Designing a minibinder against a bacterial polymerase nucleotidyl transferase domain-containing protein

Target sequence: MPLQRELTPEEVRHLLAGLLESLRKELGNNLTSVALFGSHARGDTHEGSDVDVLLICRDLPRGQCERQLAFLRAVDRMTPKTEGLRHRGRAWEWAPVLKTEAEARYHSPLYLDLTEDAVLLYDRGGFLAGVLDEMRSRMRELGSRRMPLPDGSWYWDLKPSYRPGELVTI

Starting binder: FTVRETVDDGLVRIRIDGIDPQDIDNVVVSDDDAGGAAATVVVTPDDDNSVLIDVRADDSSISPDDLYDFGLLAFRLALSRRRR

Predicted structure:
């Protein structure tokens, strides 16, 4: 009997609800925002698609290893909730992007896709929503456009009126 | 963030300033516009908040004009993780 390794949309919602619960317990008031992005947010997954999450905290260690440990502790709390999925043959990997509030205020190339696709799971005070609104406003000023490719992927044309040698700030 | 492209003698250089270095993995440059020629893409951190993306055609028969058209890649940011 073939095992389905890919998470269903309902399984993804369950997994994310558990993650959010665990993150709130692990981080408390340090947790600012949690957003799903990537293929699971768009609904265009394939076998082996990572679960891409953006995690924003008021403060984070400078060291990359220490940042990842906080996320891993939250994931470890989820073990009772994830055992059933593993027994059904489901496989996934978490792909977190971890930023402080200060870091998140700088516009990132990541935010291009997030303006279209992000699913905000938790957002204290509208922090991330506000950052993405500022990004959208700047993109409108430049005329930024998401351009589909024949293979189903896409790119962003940041400034359709761009001429070689210009400096583009977003 | 700020993006600048330069084209010089078989090289397209894309400089991105004001980017968190941890976001580099989320910036992908498509190489499918190199006129069918293989291209080498090198990503180099350049201080705390800047990256350089150098795109060089692997085949010396590619003209500067062809590589110049390739230089519009900075505005074709593919933000998918490369492992997808």
């Amino acid at each position: 009997m073939p095992l389905q390794r890919e998470l269903t949309p309902e399984e993804v919602r369950h997994l994310l609800a558990g993650l959010l619960e665990s993150l709130r317990k692990e981080l408390g008031n340090n947790l600012t925002s949690v957003a799903l992005f990537g293929s699971h947010a768009r609904g265009d997954t394939h076998e082996g698609s990572d679960v891409d999450v953006l995690l924003i905290c008021r403060d984070l260690p400078r060291g990359q290893c220490e940042r990842q440990l906080a996320f891993l502790r939250a994931v470890d709390r989820m073990t009772p909730k994830t055992e059933g999925l593993r027994h059904r043959g489901r496989a996934w990997e978490w792909a977190p992007v971890l930023k402080t509030e200060a870091e998140a205020r700088y516009h990132s190339p990541l935010y291009l896709d997030l303006t279209e696709d992000a699913v905000l799971l938790y957002d204290r005070g509208g922090f991330l929503a506000g950052v993405l609104d500022e990004m959208r406003s700047r993109m409108r000023e430049l005329g930024s456009r998401r351009m589909p490719l024949p293979d189903g992927s896409w790119y962003w044309d940041l400034k359709p009126s761009y001429r070689p040698g210009e400096l583009v700030t977003i | 963030f700020t993006v600048r492209e330069t084209v010089d003698d078989g090289l397209v250089r894309i400089r991105i300033d004001g980017i968190d270095p941890q976001d580099i993995d989320n910036v992908v440059v498509s190489d499918d516009d190199a006129g069918g020629a293989a291209a080498t893409v090198v990503v180099t951190p350049d201080d705390d908040n800047s990256v350089l993306i150098d795109v060089r055609a692997d085949d010396s028969s590619i003209s500067p004009d062809d590589l110049y058209d390739f230089g519009l890649l900075a505005f074709r940011l593919a933000l998918s993780r490369r492992r997808r």

Every structure here is a computer model, and every outcome is a prediction drawn from such models, not a measurement.

1. Problem: How does the starting binder fare with Glu5→Ser + Tyr68→Phe + Ser80→Ala? Solution: It ranks better and becomes the template. Glu5, in the first strand, hydrogen-bonded to target Tyr162; Ser5 packs against that residue, bonds to it through the backbone and pairs with target Gly165. Helical residue 68 keeps target Pro164 and adds Tyr162, plausibly because a ring without a hydroxyl suits this nonpolar patch. Residue 80 makes no steady contact in either form. The edits share the credit.

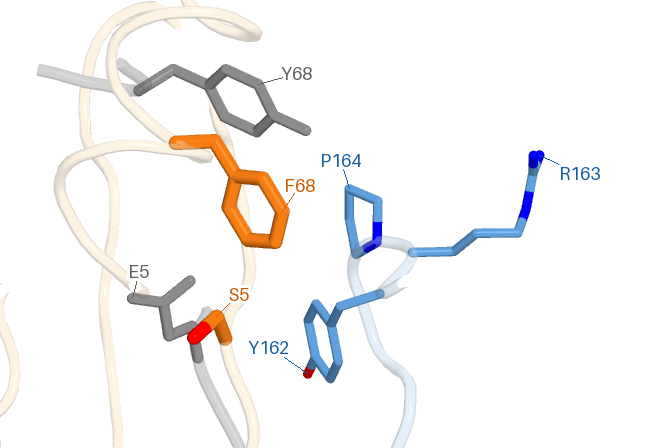
Glu5→Ser and Tyr68→Phe beside target Tyr162, Arg163 and Pro164, with old side chains gray, new ones orange and target residues blue. Each close-up shows one of several predicted models, with close polar atoms joined by dashes; some don't hold up in repeat predictions, and the text doesn't count them.

2. Problem: What follows from Asp23→Thr + Leu72→Glu + Leu79→Asn? Solution: The variant ranks far worse, with no reliable pose. Loop residue Asp23 had a salt bridge to target Lys99, which threonine cannot make. In the helix, Leu72 lay against target Tyr162 and Leu79 grazed target Asp113. Making both polar may weaken the helix's hydrophobic face.

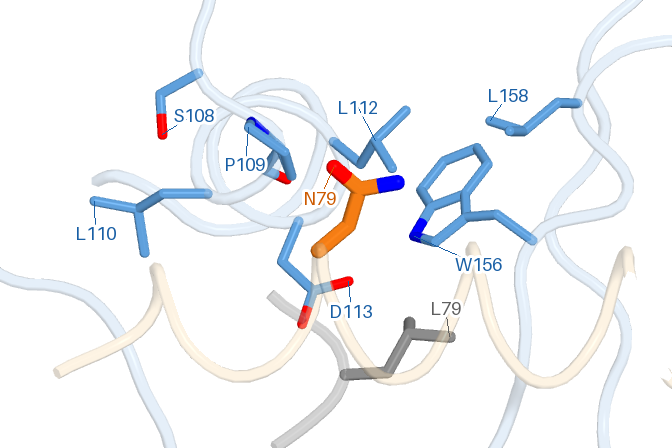
Leu79→Asn, overlaid on the template pose, near target Pro109, Leu110 and Asp113.

3. Problem: Does Phe1→Met + Asp20→Asn + Gln22→Asp help? Solution: It ranks much lower, and its placement is uncertain. Phe1 rested on target Ser108, Pro109 and Ile170, where flexible methionine may fit less snugly. In the binder's loop, Asp20 gives up the charge that paired with target Lys99, while residue 22 turns acidic where it had hydrogen-bonded to target Glu103.

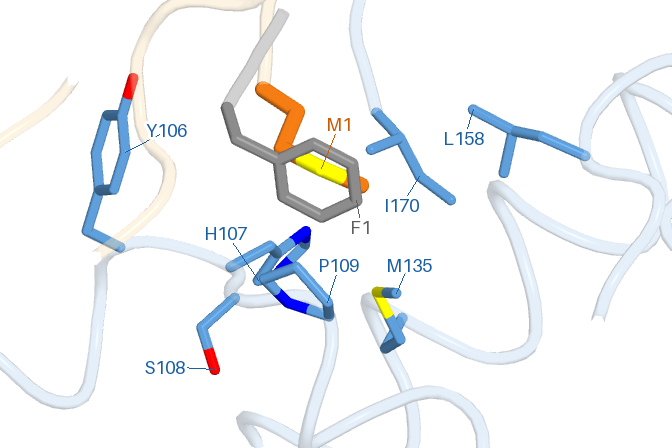
Phe1→Met among target His107, Ser108, Pro109 and Ile170.

4. Problem: What about Ser5→Leu + Leu73→Gln + Arg82→Gln? Solution: The ranking is about level, so the template stays. Leu5 preserves serine's contacts with target Tyr162 and Gly165, suggesting that backbone does much of the work here. Gln73 rests on target Tyr155 as leucine did, and residue 82 stays free. The pose shifts, with Phe1 gaining target His107 and Phe68 losing target Pro164.

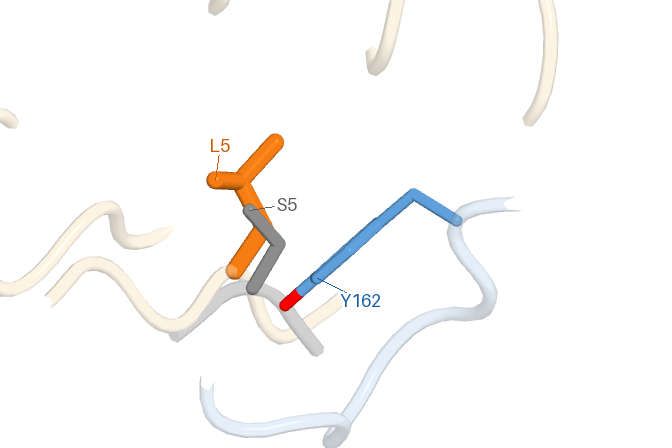
Ser5→Leu next to target Tyr162.

5. Problem: Where does Asp32→Met + Arg76→Phe + Leu77→Met land? Solution: It ranks far lower, and the model cannot place it confidently. Helix neighbors Arg76 and Leu77 lay on target Tyr155 and Pro109, respectively; a rigid ring may not follow arginine's path. Asp32 had no steady target contact, though a hydrophobic replacement in that loop could affect the fold.

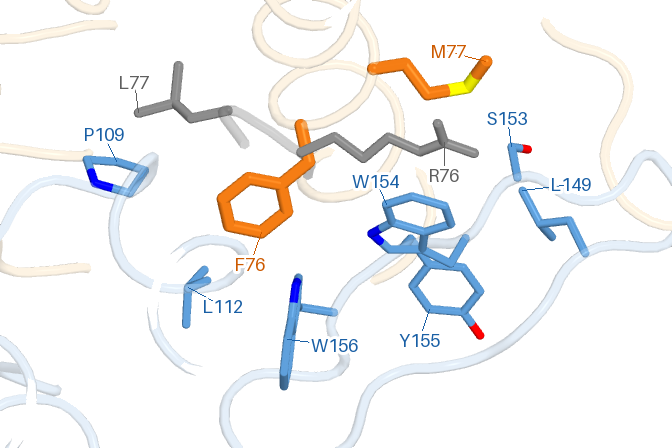
Arg76→Phe and Leu77→Met near target Pro109, Tyr155 and Trp156.

6. Problem: How does Thr2→Ile + Asp23→Met + Phe75→Met compare with the template? Solution: It ranks far worse, without a dependable pose. Thr2 packed on target Leu167 and Thr169, and Phe75 on target Leu158, contacts that nonpolar replacements could in principle keep. Met23, however, cannot reproduce aspartate's salt bridge to target Lys99, one possible cost.

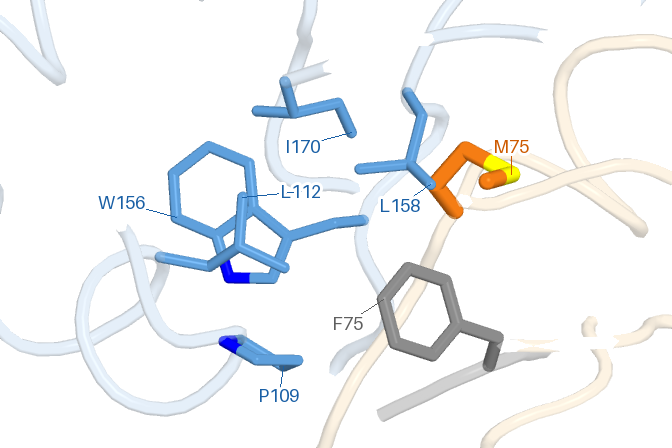
Phe75→Met, overlaid on the template pose, near target Pro109 and Leu158.

7. Problem: What is the effect of Arg4→His + Val7→Ile + Leu79→Glu? Solution: The design ranks much worse, and no clear pose emerges. Arg4 lay along target Leu167 and bonded to the backbone of target Gly165, perhaps beyond histidine's reach. Val7 only brushed target Pro164. Glu79 puts an acid near target Asp113, which could repel it.

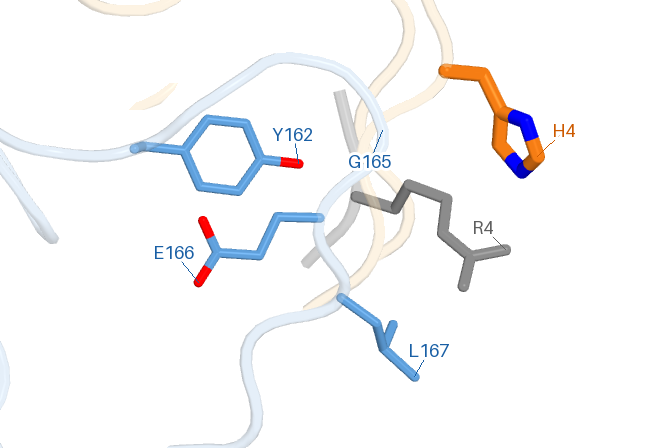
Arg4→His, overlaid on the template pose, beside target Gly165 and Leu167.

8. Problem: Is Phe1→Met + Gln22→Tyr + Leu77→Met an improvement? Solution: No, it ranks far lower, with an unresolved binding mode. Both methionines replace side chains that packed on target Pro109, and may cover it less well. Bulky tyrosine replaces a glutamine that hydrogen-bonded to target Glu103 and the backbone of target Leu98.

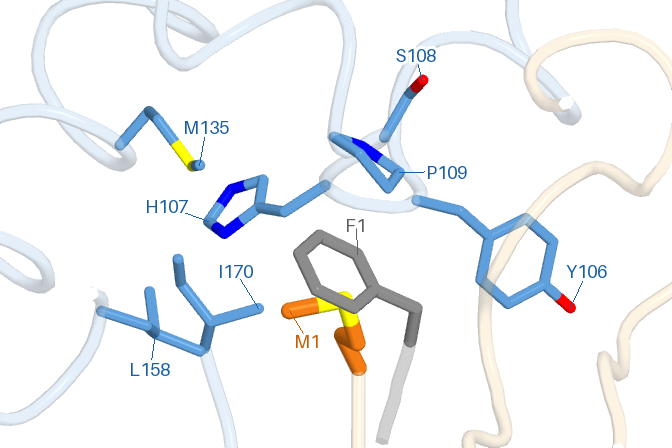
Phe1→Met near target Ser108, Pro109 and Ile170.

9. Problem: What happens with Gln22→Thr + Phe68→Leu + Arg84→Tyr? Solution: This variant ranks far worse and has no trustworthy pose. Threonine may be too short to reach glutamine's partners, and leucine offers target Tyr162 and Pro164 less surface than Phe68 did. Terminal Arg84 only skimmed target Asp50 and Asp52.

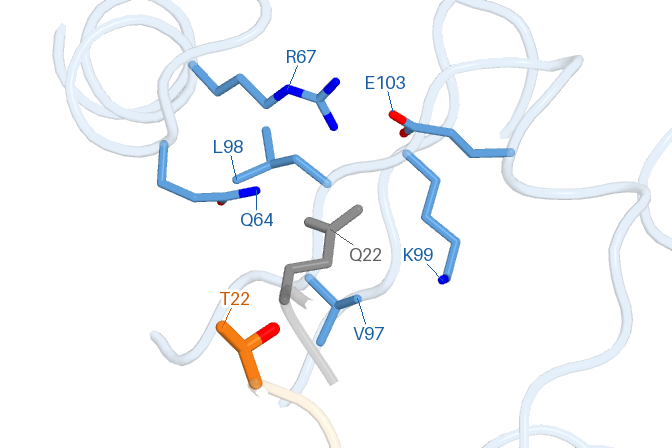
Gln22→Thr near target Gln64, Leu98 and Glu103.

10. Problem: How does Phe1→Leu + Thr6→Asn + Leu73→Phe rank? Solution: It ranks much lower, its position on the target unclear. Leu1 lacks the ring that lay on target Pro109 and Ile170. Thr6 hardly touched target Gly165, but asparagine favors strands less. Phe73 adds bulk where leucine met target Tyr155. Any of these could contribute.

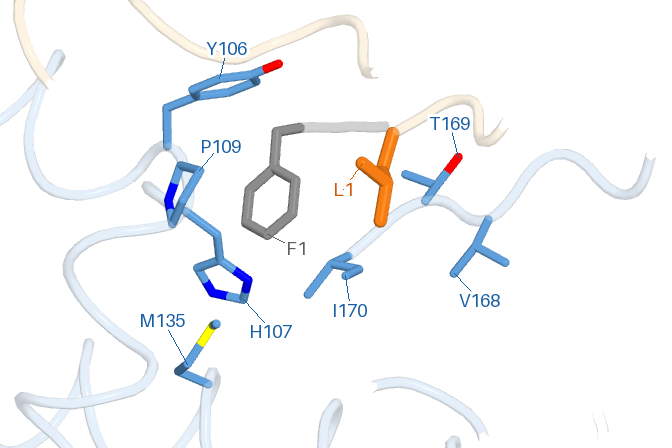
Phe1→Leu, overlaid on the template pose, near target Pro109 and Ile170.

11. Problem: What comes of Gly18→Pro + Phe70→Tyr + Ala78→Asn? Solution: It ranks worse, and the pose is uncertain. Gly18 made a backbone hydrogen bond to target Tyr106, and proline, which is rigid and lacks an amide hydrogen, may disturb that loop. Phe70 and Ala78 had no steady target contacts, so any effect there may act through the binder's helix.

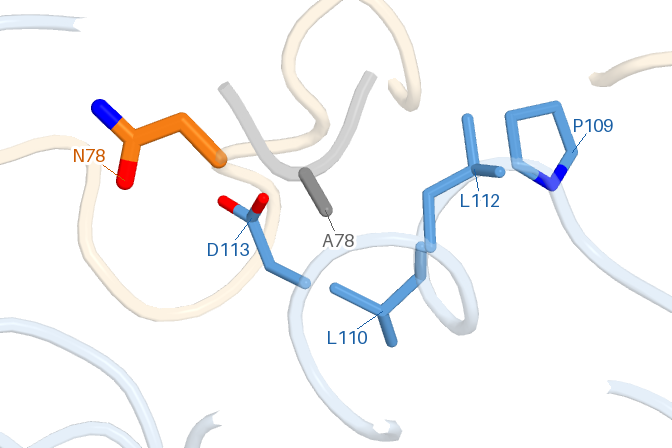
Ala78→Asn, overlaid on the template pose, near target Pro109 and Leu110.

12. Problem: How does the binder respond to Asp23→Glu + Leu73→Lys + Arg76→Gln? Solution: It ranks higher, giving a new template. Glu23 keeps the salt bridge to target Lys99 and the bond to Ser108, and the longer side chain also reaches target Leu110. Lys73 adds target Leu149 to Tyr155, presumably through its long hydrocarbon stem. Gln76 retains target Tyr155 and now packs on target Trp156 and bonds to its backbone, a role that suits an amide. The pose also shifts, so no single edit can claim the gain.

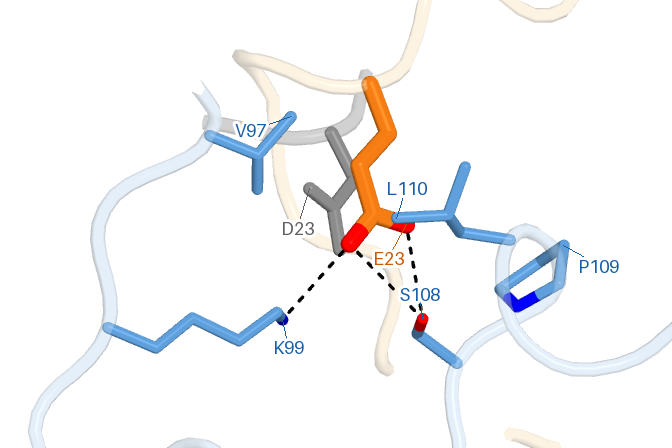
Asp23→Glu beside target Lys99, Ser108 and Leu110.

13. Problem: What does Arg4→Gly + Gln22→Glu + Val42→Asp do? Solution: It ranks far worse, with no convincing pose. Gly4 removes the side chain that lay on target Leu167 and may loosen the strand. Gln22 had touched target Gln64, Val97 and Leu98. Val42 had no steady target contact, but a charge in the third strand might destabilize the binder.

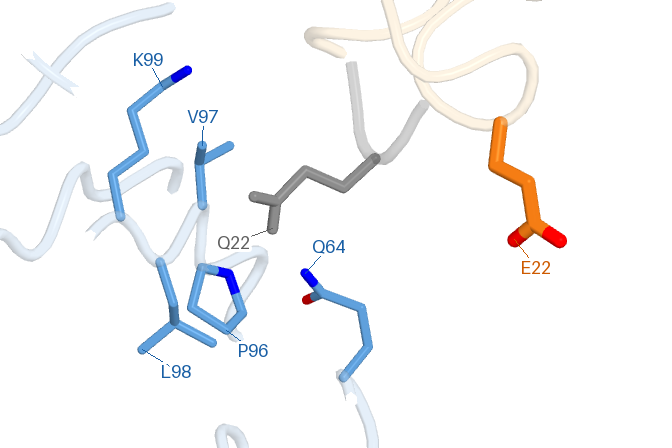
Gln22→Glu, overlaid on the template pose, near target Gln64, Val97 and Leu98.

14. Problem: Where does Phe1→Leu + Ser5→Tyr + Leu79→Val stand? Solution: It ranks far below the template and cannot be placed reliably. Phe1 had come to touch target Leu158 as well as Pro109 and Ile170, a spread leucine may not match. Tyr5 cannot readily mimic serine's short hydrogen bond to target Tyr162. Valine, a poorer helix former, replaces a leucine resting on target Pro109.

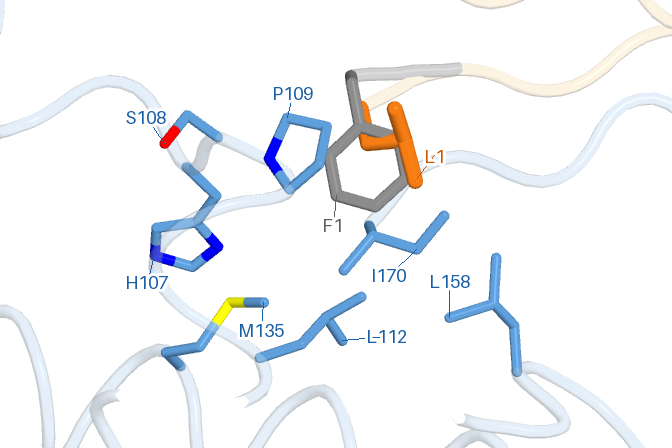
Phe1→Leu, overlaid on the template pose, among target Pro109, Leu158 and Ile170.

15. Problem: What is the result of Val3→Ile + Gln22→Glu + Phe75→Ala? Solution: The design ranks better and is carried forward. Ile3 keeps the backbone pairing with target Val168 and adds packing on target Leu158. Glu22 only grazes glutamine's former partners, and Ala75 gives up phenylalanine's contact with target Pro109. The pose shifts, and Glu23 loses its salt bridge. Removing the ring may let the helix settle differently, but the contacts explain the gain poorly. Since Glu22 is tolerated here, the other edits in trial 13 look more suspect.

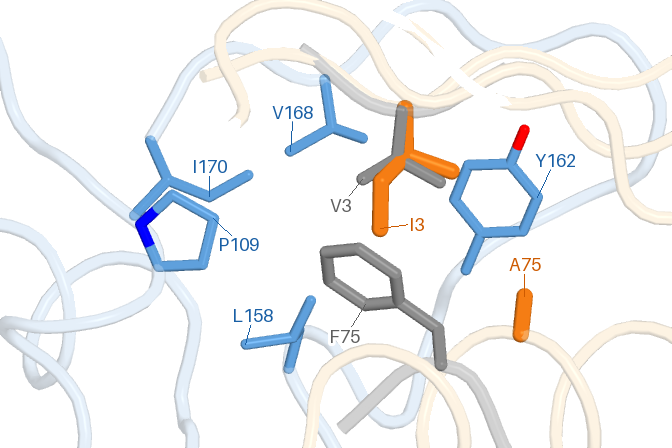
Val3→Ile and Phe75→Ala near target Pro109, Leu158 and Val168.

16. Problem: How does Ile14→Phe + Ile24→Tyr + Val51→Ile fare? Solution: It ranks higher and becomes the template. None of the old side chains touched the target steadily. Now Phe14, in the second strand, brushes target Tyr162, loop residue Tyr24 brushes target Pro109, and Ile51 remains out of contact. Binder Ile19 gains target Pro109, while Ile3 loses target Leu158 and Asp20 its salt bridge. Better packing within the binder is a possible explanation, which these contacts cannot confirm.

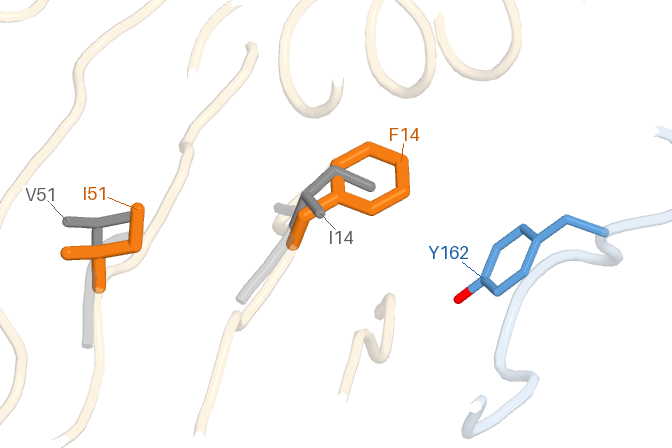
Ile14→Phe and Val51→Ile, shown with target Tyr162.

17. Problem: What follows from Phe14→Lys + Ile19→Leu + Arg82→Tyr? Solution: The variant ranks much worse, lacking a credible pose. Lys14 brings charge to a position that may help pack the binder. Leu19 reshapes a side chain lying on target Pro109, and Tyr82 replaces a flexible arginine that rested on target Leu110.

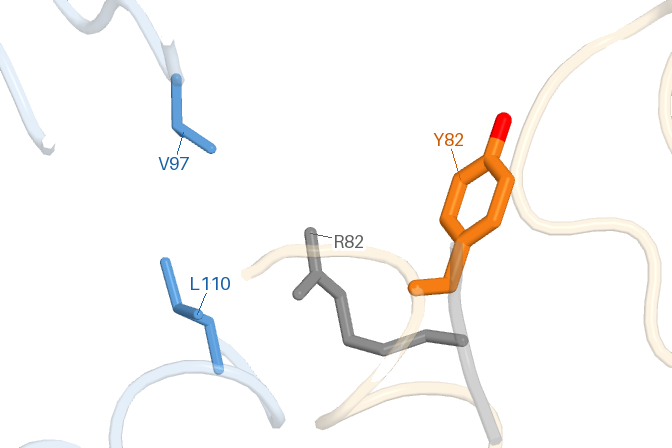
Arg82→Tyr, overlaid on the template pose, near target Val97 and Leu110.

18. Problem: And Ser5→Ile + Leu77→Val + Leu79→Phe? Solution: It ranks far lower. Ile5 retains backbone bonds to target Tyr162 and Gly165 but loses serine's side-chain bond. Shorter Val77 no longer reaches target Tyr155, while Phe79 still meets target Pro109. In the shifted pose, Leu72 leaves target Tyr162 and Gln76 loses its bond to the backbone of target Leu158. Because leucine was tolerated at position 5 earlier, a displaced helix seems the likelier cause.

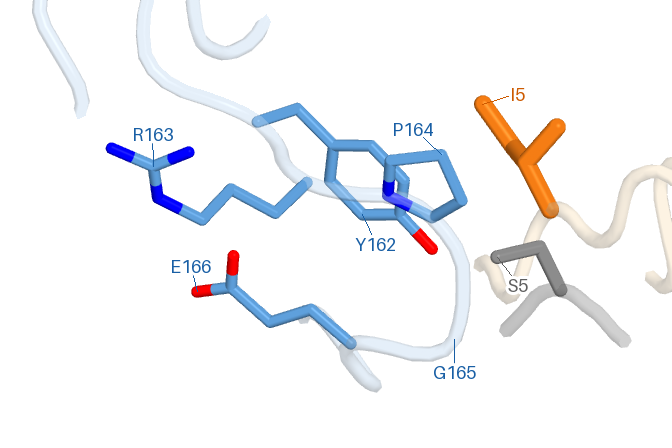
Ser5→Ile beside target Tyr162, Pro164 and Gly165.

The best design comes from trial 16 and carries the edits of trials 1, 12, 15 and 16. It ranks far better than the start, with a confidently predicted interface.

Final binder: FTIRSTVDDGLVRFRIDGIDPEEYDNVVVSDDDAGGAAATVVVTPDDDNSILIDVRADDSSISPDDLFDFGLKAAQLALARRRR

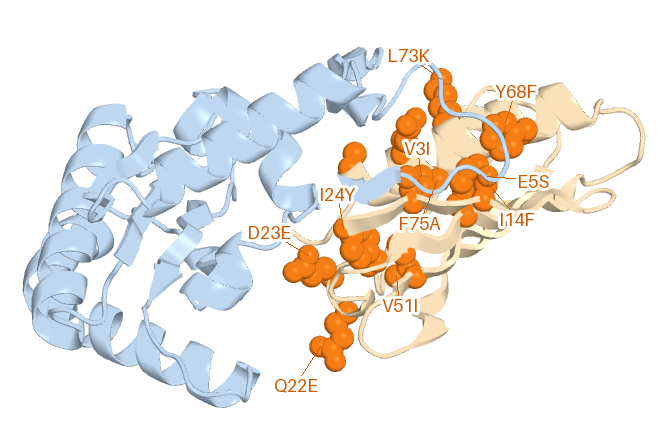
The final complex, with the target pale blue, the binder pale orange and side chains that differ from the start as orange spheres.

The predictions favor a binder strand that pairs its backbone with target Val168 and Ile170. It should present an aromatic Phe1 to target Pro109, Leu158 and Ile170, lay Thr2 and Arg4 along target Leu167, and bring a small, polar Ser5 to target Tyr162. On the helix, they favor nonpolar Phe68 and Leu72 against target Tyr162, with Lys73, Leu77 and Ala80 around target Tyr155, and the amide of Gln76 bonding to the neighboring target backbone. Hydrophobic Ile19 and Leu79 cover target Pro109, and position 75 can be small. The early salt bridges to target Lys99 appear dispensable.

The predictions disfavor replacing Phe1, Leu77 or Leu79, shortening Arg4, and putting charge at inward-looking hydrophobic positions such as 14, 42 and 72. Each warning is an inference, because those edits always came with others.